Designing a minibinder against a bacterial peroxiredoxin

How can a small protein cover aromatic and aliphatic side chains while also accommodating the lysines, threonines and aspartates that lie among them? That was the problem posed by this site on a bacterial peroxiredoxin, a peroxide-reducing enzyme. Burying nonpolar surface is generally favorable, but polar groups stripped of water need new partners.

Target sequence: MASCIQTSVEHQAEPARDGMFIHISEGYNDAHRALMALKMASIMADDKDVLIYMDIQAVNLLVKGSEDLTHEGFESAQTYIKQLLDMEVGIYACPTCLKVAGFEPDDLMEGIQTAQKDKFFNFTKGRIITLDY

Starting binder sequence: EFYRVRFSDGYTLYVYRIRDGDYYYFYIIVVRPDGSYSDFILYMRKESFLYFMASFFGDEVDFDDLEDFFFRR

The two are predicted to dock like this:
């Protein structure tokens, strides 16, 4: 008599977490938009793999000694950044934009790096959802 | 428009570009050296996309070459 072998194992392959790529181009020129993006990143990082890419005006928020960014109804930019780094969220600065703004990578706050290909393309194995601020 | 970019470290990008005024949709498929892939859509201005490409693909390609490749048509 032939027997039936059940081979399904629900936990052999966990589904990959989806990723959230959050692009921020605004800084002191639009505090509300910049802080909305950082807040969204903080919210989504609970259950998504989050990567934050900051270019153009936003790089100015990432350097040592920069003035903090505030807007009514939000935590400050440096508060969100600290929260995100504590959650191990990658925050990456555009290296060309840093140079244009007169900064070097060593001017970046602790824990913040310039963008690198492997960091972007390996932050998640799931689908990537992008938000552009 | 459709573009393919191969890198010396084994990454490949496929980029479909559709203009929307001052912005573009970029549908991107990234293929990693191990053959796995991800796909996503960016919605950004030309300059933001060029900075994105320059930032993540390093010193191998400069900004003017990227602009010529993706936008000189």
């Amino acid at each position: 008599m032939a027997s039936c072998i059940q081979t399904s194992v629900e936990h052999q392959a966990e589904p990959a977490r989806d990723g959230m790529f959050i692009h921020i181009s605004e800084g002191y020129n639009d505090a509300h938009r910049a802080l909305m993006a950082l807040k969204m990143a903080s919210i989504m990082a609970d259950d998504k793999d989050v990567l934050i890419y900051m270019d153009i005006q936003a790089v100015n928020l990432l350097v040592k000694g920069s003035e903090d960014l505030t807007h009514e109804g939000f935590e400050s930019a440096q508060t969100y950044i600290k929260q995100l780094l504590d959650m191990e969220v990658g925050i990456y600065a555009c290296p060309t934009c840093l140079k244009v703004a007169g900064f070097e990578p060593d001017d970046l706050m602790e824990g913040i790096q310039t963008a690198q290909k492997d960091k972007f393309f390996n932050f998640t194995k799931g689908r990537i959802i992008t938000l552009d601020y | 428009e459709f573009y393919r970019v191969r890198f010396s470290d084994g990454y490949t990008l496929y980029v479909y570009r559709i203009r929307d005024g001052d912005y573009y949709y970029f549908y991107i498929i990234v293929v990693r050296p191990d053959g796995s892939y991800s796909d996503f859509i960016l919605y950004m201005r030309k300059e933001s996309f060029l900075y994105f490409m320059a930032s993540f693909f390093g010193d191998e390609v400069d900004f003017d070459d990227l602009e010529d490749f993706f936008f000189r048509r």

All structures and binding effects described here were predicted by a model, and experiments might show otherwise.

At the start, the binder's first helix presented Y51, F52, S55, F56 and F57 to a surface including target F21, Y53, C97, F120 and F121. Its fourth strand, carrying positions 40 to 44, ran past target I128, T130 and H23. Binder Y11, L13 and V30 gathered around target F121, and binder D9 formed a salt bridge with target K117. Each variant was made from the running best, initially this design.

Variant 1 changed F to L at position 56 and V to A at position 61. The modelled interface improved. The leucine gave up phenylalanine's contacts with target Y53, A115 and Q116 and the backbone hydrogen bond to K117, but stayed against K117 and F120 and reached F121. Loop position 61 had no stable contact either way, so the repacking at 56 was the likelier cause. Both replacements were carried forward.

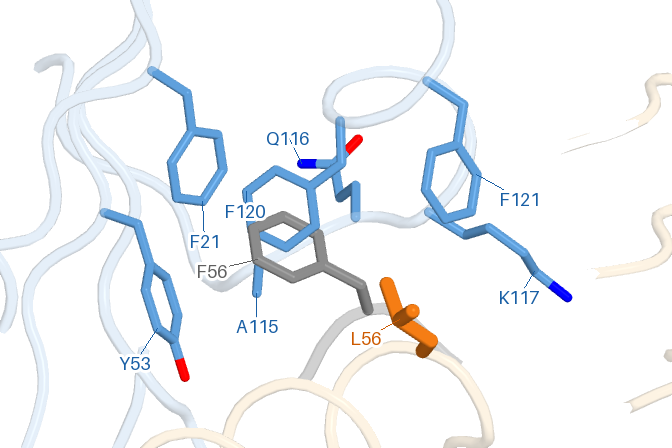
F to L at position 56 near target K117, F120 and F121, with the old side chain gray, the new one orange and target residues blue. Only one of the repeated predictions is pictured each time, with dashes for its possible hydrogen bonds; the discussion ignores those that don't recur across predictions.

Variant 2 combined Y to F at position 43 with Y to Q at position 51, and predicted binding was reduced. Position 43 only grazed the target before and after. Binder Y51 had covered target I56, C94, T96 and C97, whereas glutamine made just a backbone hydrogen bond to target Y53. Uncovering that fairly nonpolar patch probably explained the loss.

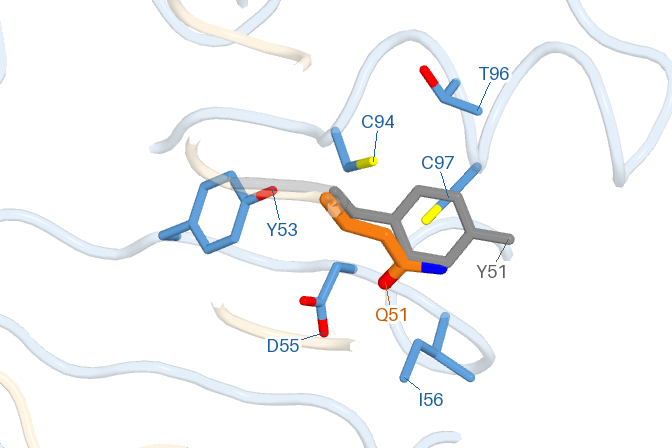
Y to Q at position 51, with target I56, C94, T96 and C97.

In variant 3, F to V at position 40 came with Y to T at position 51. Computed binding went down. Valine retained the strand's contacts with target F121 and I128, but the short threonine only brushed target Y53, D55 and C94. This again suggested that position 51 needed reach, although lost bulk at 40 may have contributed.

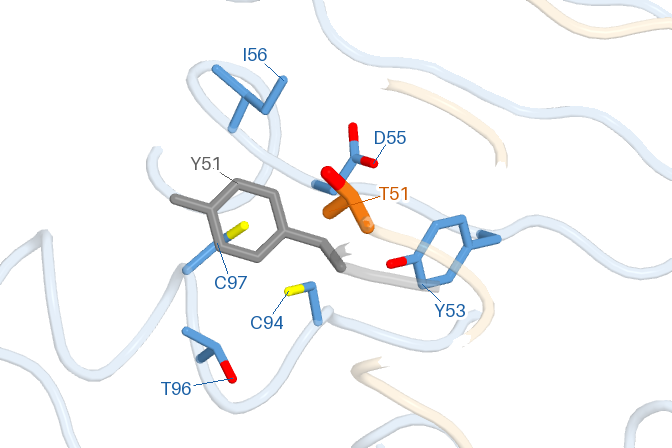
Y to T at position 51, with target Y53, D55 and C94.

Variant 4 introduced F to V at position 7, R to P at position 32, M to Q at position 44 and Y to I at position 51. It was far inferior by the score, and no reliable binding pose emerged. The old residues had touched widely spaced parts of the target, including K117, F121, H23 and C97. Proline, which lacks a backbone NH, may also have disturbed the binder's third strand.

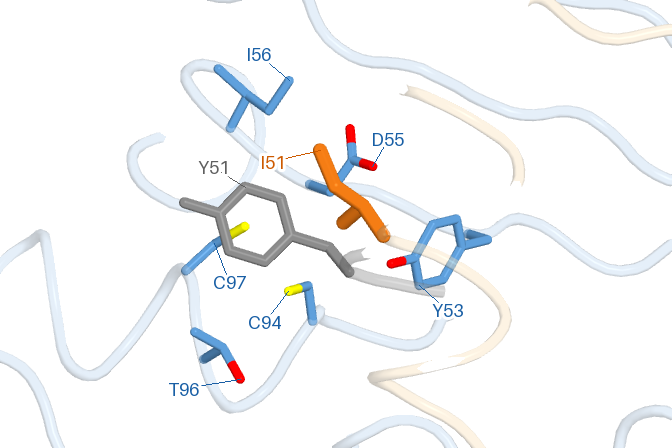
Y to I at position 51, with target I56, C94 and C97.

Variant 5 carried E to L at position 47 and Y to L at position 51. Predicted binding was essentially unchanged. Binder L51 covered the same target residues as tyrosine, and L47 added a contact with target I56 where glutamate had none. An aromatic ring at 51 therefore seemed dispensable, at least with L47 nearby. The running best stayed as it was.

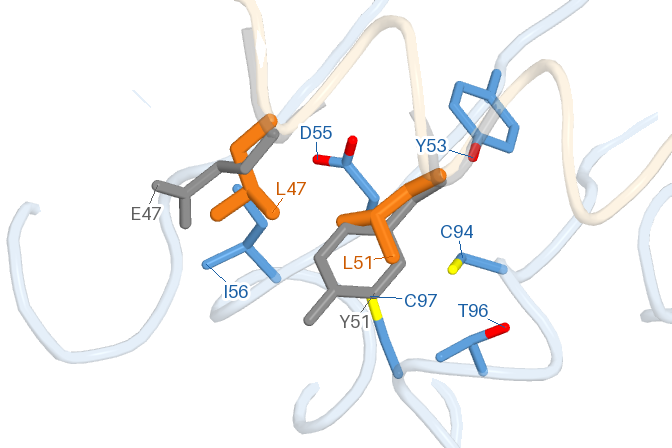
Y to L at position 51 and E to L at position 47, near target I56, T96 and C97.

With R to Y at position 32, Y to F at position 51, L to F at position 56 and D to E at position 59, variant 6 was inferior by the score. Binder Y32 lay against target F121 without arginine's hydrogen bonds, F51 still covered the cysteine patch, and E59 skimmed target K117. Restored binder F56 reached target F21 and Y53 but left K117 and F121, which also lost contact with binder F7 and L13, respectively. Those losses may have outweighed gains elsewhere.

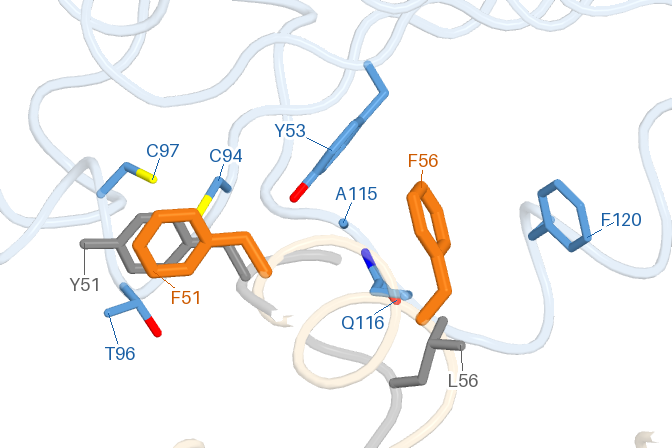
Y to F at position 51 and L to F at position 56, with target Y53, C97 and F120.

Variant 7 changed Y to L at position 11, L to V at position 13, L to Q at position 42 and E to Y at position 47. Computed binding went down sharply, with no dependable pose. Binder Y11 and L13 had flanked target F121, the tyrosine also hydrogen bonding to target D118 and N122, while binder L42 had covered target F21. Smaller or more polar side chains plausibly served those rings less well.

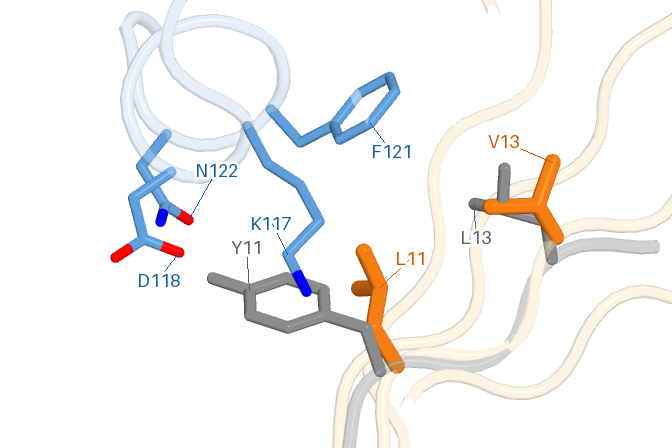
Y to L at position 11 and L to V at position 13, with target K117, D118, F121 and N122.

Variant 8 paired M to N at position 44 with Y to L at position 51, and the modelled interface deteriorated. Leucine kept most of tyrosine's contacts, but asparagine scarcely reached target H23, against which methionine had rested. Since L51 was tolerated in variant 5, suspicion fell on the shorter, polar residue at 44, though binder L47 was absent this time.

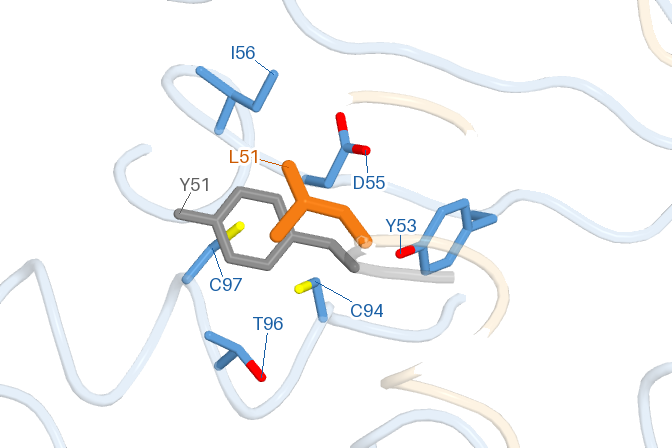
Y to L at position 51, with target Y53, I56, T96 and C97.

In variant 9, the replacements were L to I at position 42 and L to E at position 56. Predicted binding was greatly reduced, and the binder could not be placed reliably. Binder L56 had sat against target K117, F120 and F121. Despite the nearby lysine, burying a carboxylate beside those rings was probably costly. Isoleucine's different branching may also have fitted target F21 poorly.

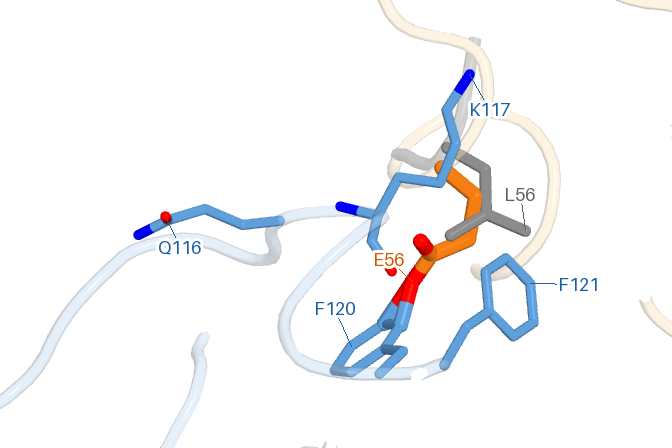
L to E at position 56, with target K117, F120 and F121.

Variant 10 brought D to Q at position 9, F to H at position 40 and F to I at position 52. It proved far inferior by the score, its pose uncertain. Glutamine could not preserve the salt bridge to target K117, histidine was a more polar partner for target I128, and isoleucine removed a ring that had nestled among target F21, Y53 and F120. Any of these could have mattered.

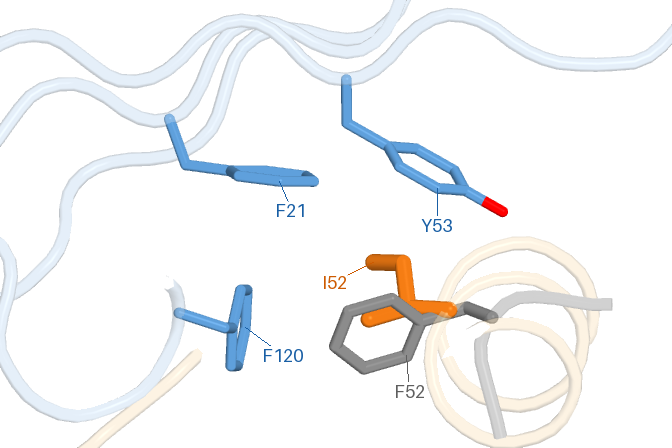
F to I at position 52, with target F21, Y53 and F120.

Variant 11 changed D to F at position 9, Y to L at position 11, R to N at position 32 and S to F at position 55. The modelled interface deteriorated severely, leaving no trustworthy pose. Binder D9, Y11 and R32 had supplied polar links to the target stretch from K117 to N122. Besides putting these at risk, the variant may have crowded target P95, where the small serine had fitted.

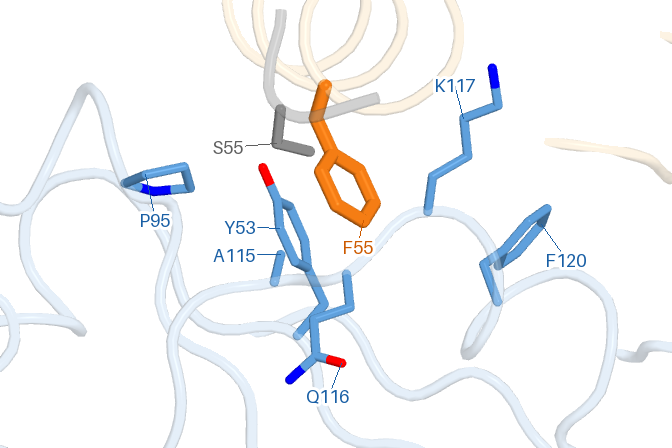
S to F at position 55, with target Y53, P95 and A115.

Variant 12 introduced Y to R at position 23, R to Y at position 32 and R to S at position 73. Computed binding went up, and the binder shifted on the target. Where tyrosine had hardly met target D132, binder R23 formed a salt bridge, despite the nearby positive charge of target R33. Binder Y32 lay against target F121 and K125 and hydrogen bonded to their backbones and to T124. Binder S38 gained a hydrogen bond to the backbone of target T124, while position 73 stayed uninvolved.

Y32 had also appeared in the inferior variant 6, without these hydrogen bonds, so its value probably depended on the pose and the accompanying residues. All three replacements entered the running best.

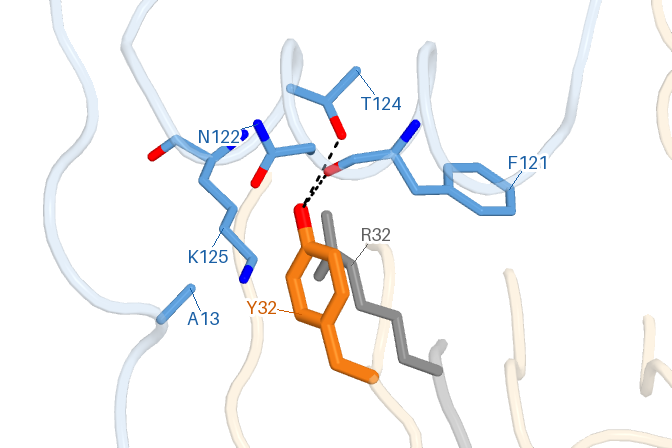
R to Y at position 32, with target F121, T124 and K125.

Variant 13 combined D to P at position 9, Y to H at position 32, F to M at position 40 and F to L at position 52. Predicted binding was reduced. The pose moved, and proline lost the salt bridge to target K117. Histidine bonded to target N122 instead of engaging T124 and K125, methionine left target T124 for F121, and leucine no longer reached target F21. The cost could not be assigned to any one replacement.

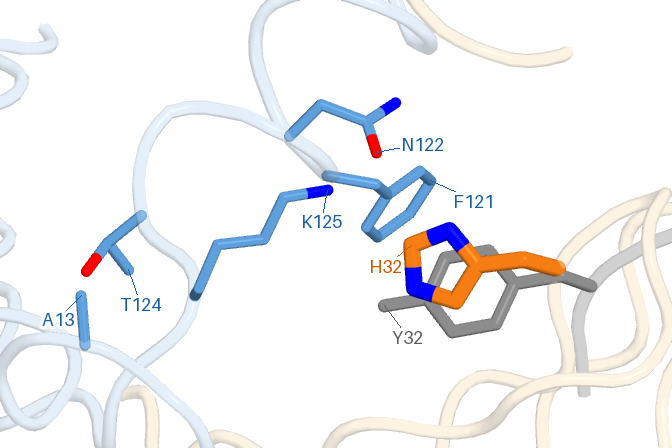
Y to H at position 32, with target F121, N122, T124 and K125.

Variant 14 carried E to R at position 1, V to I at position 5, Y to D at position 16 and I to V at position 41. It was superior by the score and became the running best. The first three positions had no persistent target contact, and valine kept the backbone hydrogen bond to target T130. The contacts did not explain the gain.

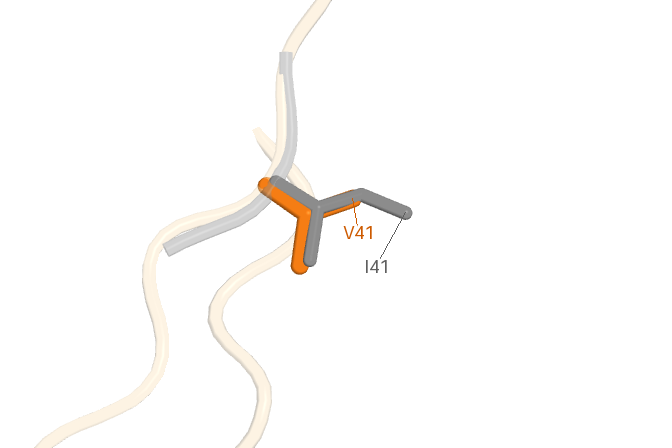
I to V at position 41, with no target residue near enough to be drawn.

In variant 15, L to Y at position 13 accompanied Y to E at position 32. Computed binding went down steeply. Position 13 still met target F121, but glutamate merely grazed target N122, giving up tyrosine's interactions with F121, T124 and K125. Binder S38 lost its hydrogen bond, and binder Y11 left target F121. Position 32 seemed the main cause, and its new negative charge found no salt bridge with target K125.

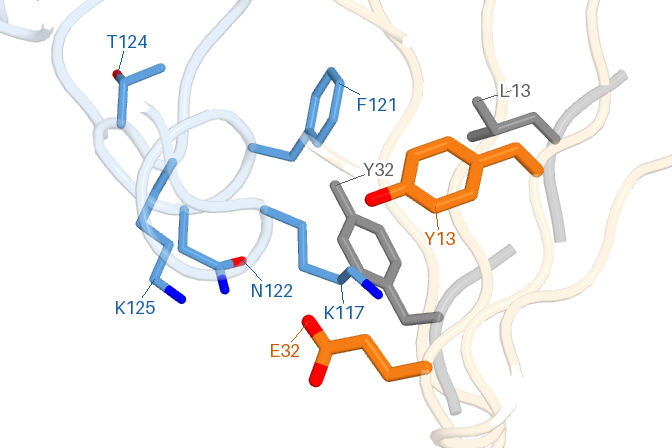
Y to E at position 32 and L to Y at position 13, with target F121, N122 and K125.

Variant 16 changed Y to Q at position 3, I to V at position 18, A to V at position 54 and D to E at position 65. Predicted binding was improved. Of these, only V54 approached the target, lightly touching its T96. Binder Y51 actually lost contact with target I56, and binder F52 its backbone hydrogen bond to target Y53, so the contacts offered no clear reason. All four replacements were kept.

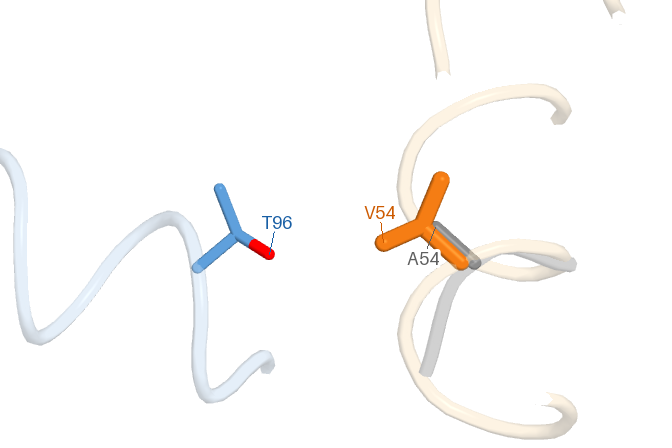
A to V at position 54, with target T96.

Variant 17 paired F to Y at position 40 with F to E at position 52. The modelled interface deteriorated greatly, and no convincing pose remained. A charge facing target F21, Y53 and F120 was the likeliest problem, although the added hydroxyl at 40 might also have fitted badly among target F120, T124 and I128.

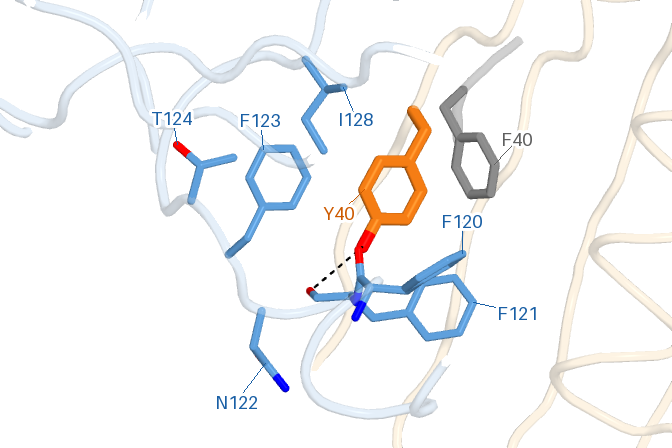
F to Y at position 40, with target F120, T124 and I128.

Variant 18 brought Y to R at position 11, Y to F at position 51, F to I at position 52 and F to M at position 57. It was far inferior by the score and had no well-defined pose. Binder Y11 and F57 had both rested on target K117 and F121. Losing their rings, along with that of binder F52, probably loosened the fit, and arginine may have repelled the lysine.

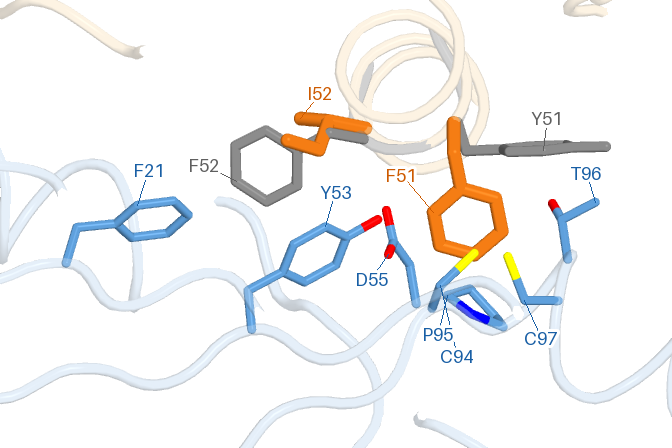
F to I at position 52 and Y to F at position 51, overlaid on the earlier pose near target F21, Y53 and C97.

Variant 19 introduced L to K at position 42, F to I at position 52, S to F at position 55 and F to M at position 57. Predicted binding was strongly reduced, and the binder's placement was unresolved. Lysine put a charge where leucine had covered target F21, while the helix lost rings facing target F120 and F121 and gained bulk near P95. The helix replacements were all nonpolar, so any harm from them likely came from shape.

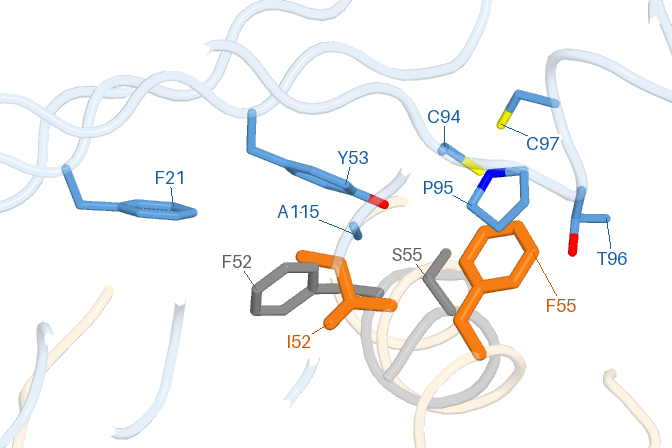
F to I at position 52 and S to F at position 55, overlaid on the earlier pose near target F21, Y53 and P95.

The best design overall was variant 16, which also carried the replacements from variants 1, 12 and 14. It was far superior to the start by the score, and its interface was predicted with confidence.

Final binder sequence: RFQRIRFSDGYTLYVDRVRDGDRYYFYIIVVYPDGSYSDFVLYMRKESFLYFMVSLFGDEADFDELEDFFFRS

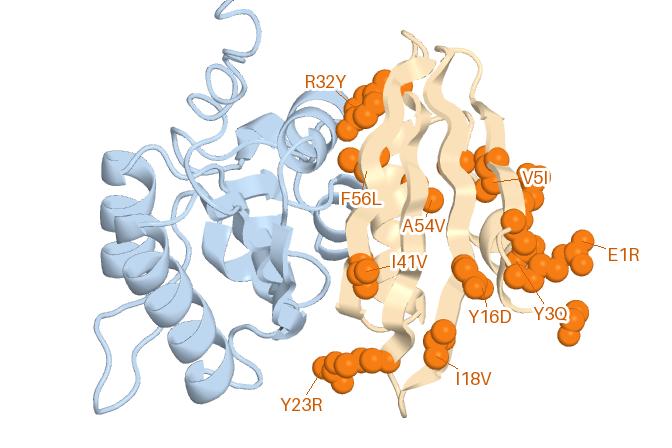
The final complex, with the target pale blue, the binder pale orange and side chains that differ from the start as orange spheres.

The predictions favored a well-fitted nonpolar cover for target F21, Y53, F120 and F121. The binder supplied it with phenylalanines at 40, 52 and 57, leucines at 13, 42 and 56, and tyrosine at 11. They also favored methionine at 44 against target H23, a small residue at 55 beside target P95, and a sizeable hydrophobic side chain at 51, tyrosine or possibly leucine, over target C94, T96 and C97.

Around that core, the preferred design paired binder D9 with target K117, binder R23 with target D132, and the backbone at 41 with target T130. Tyrosine at 32 offered both a ring and hydrogen bonding to target F121, T124 and K125 as a group. Because replacements always came together, these preferences were inferences. The predictions argued against charges at 42, 52 and 56, glutamate at 32, small or amide side chains at 44 and 51, and removing several interface rings at once.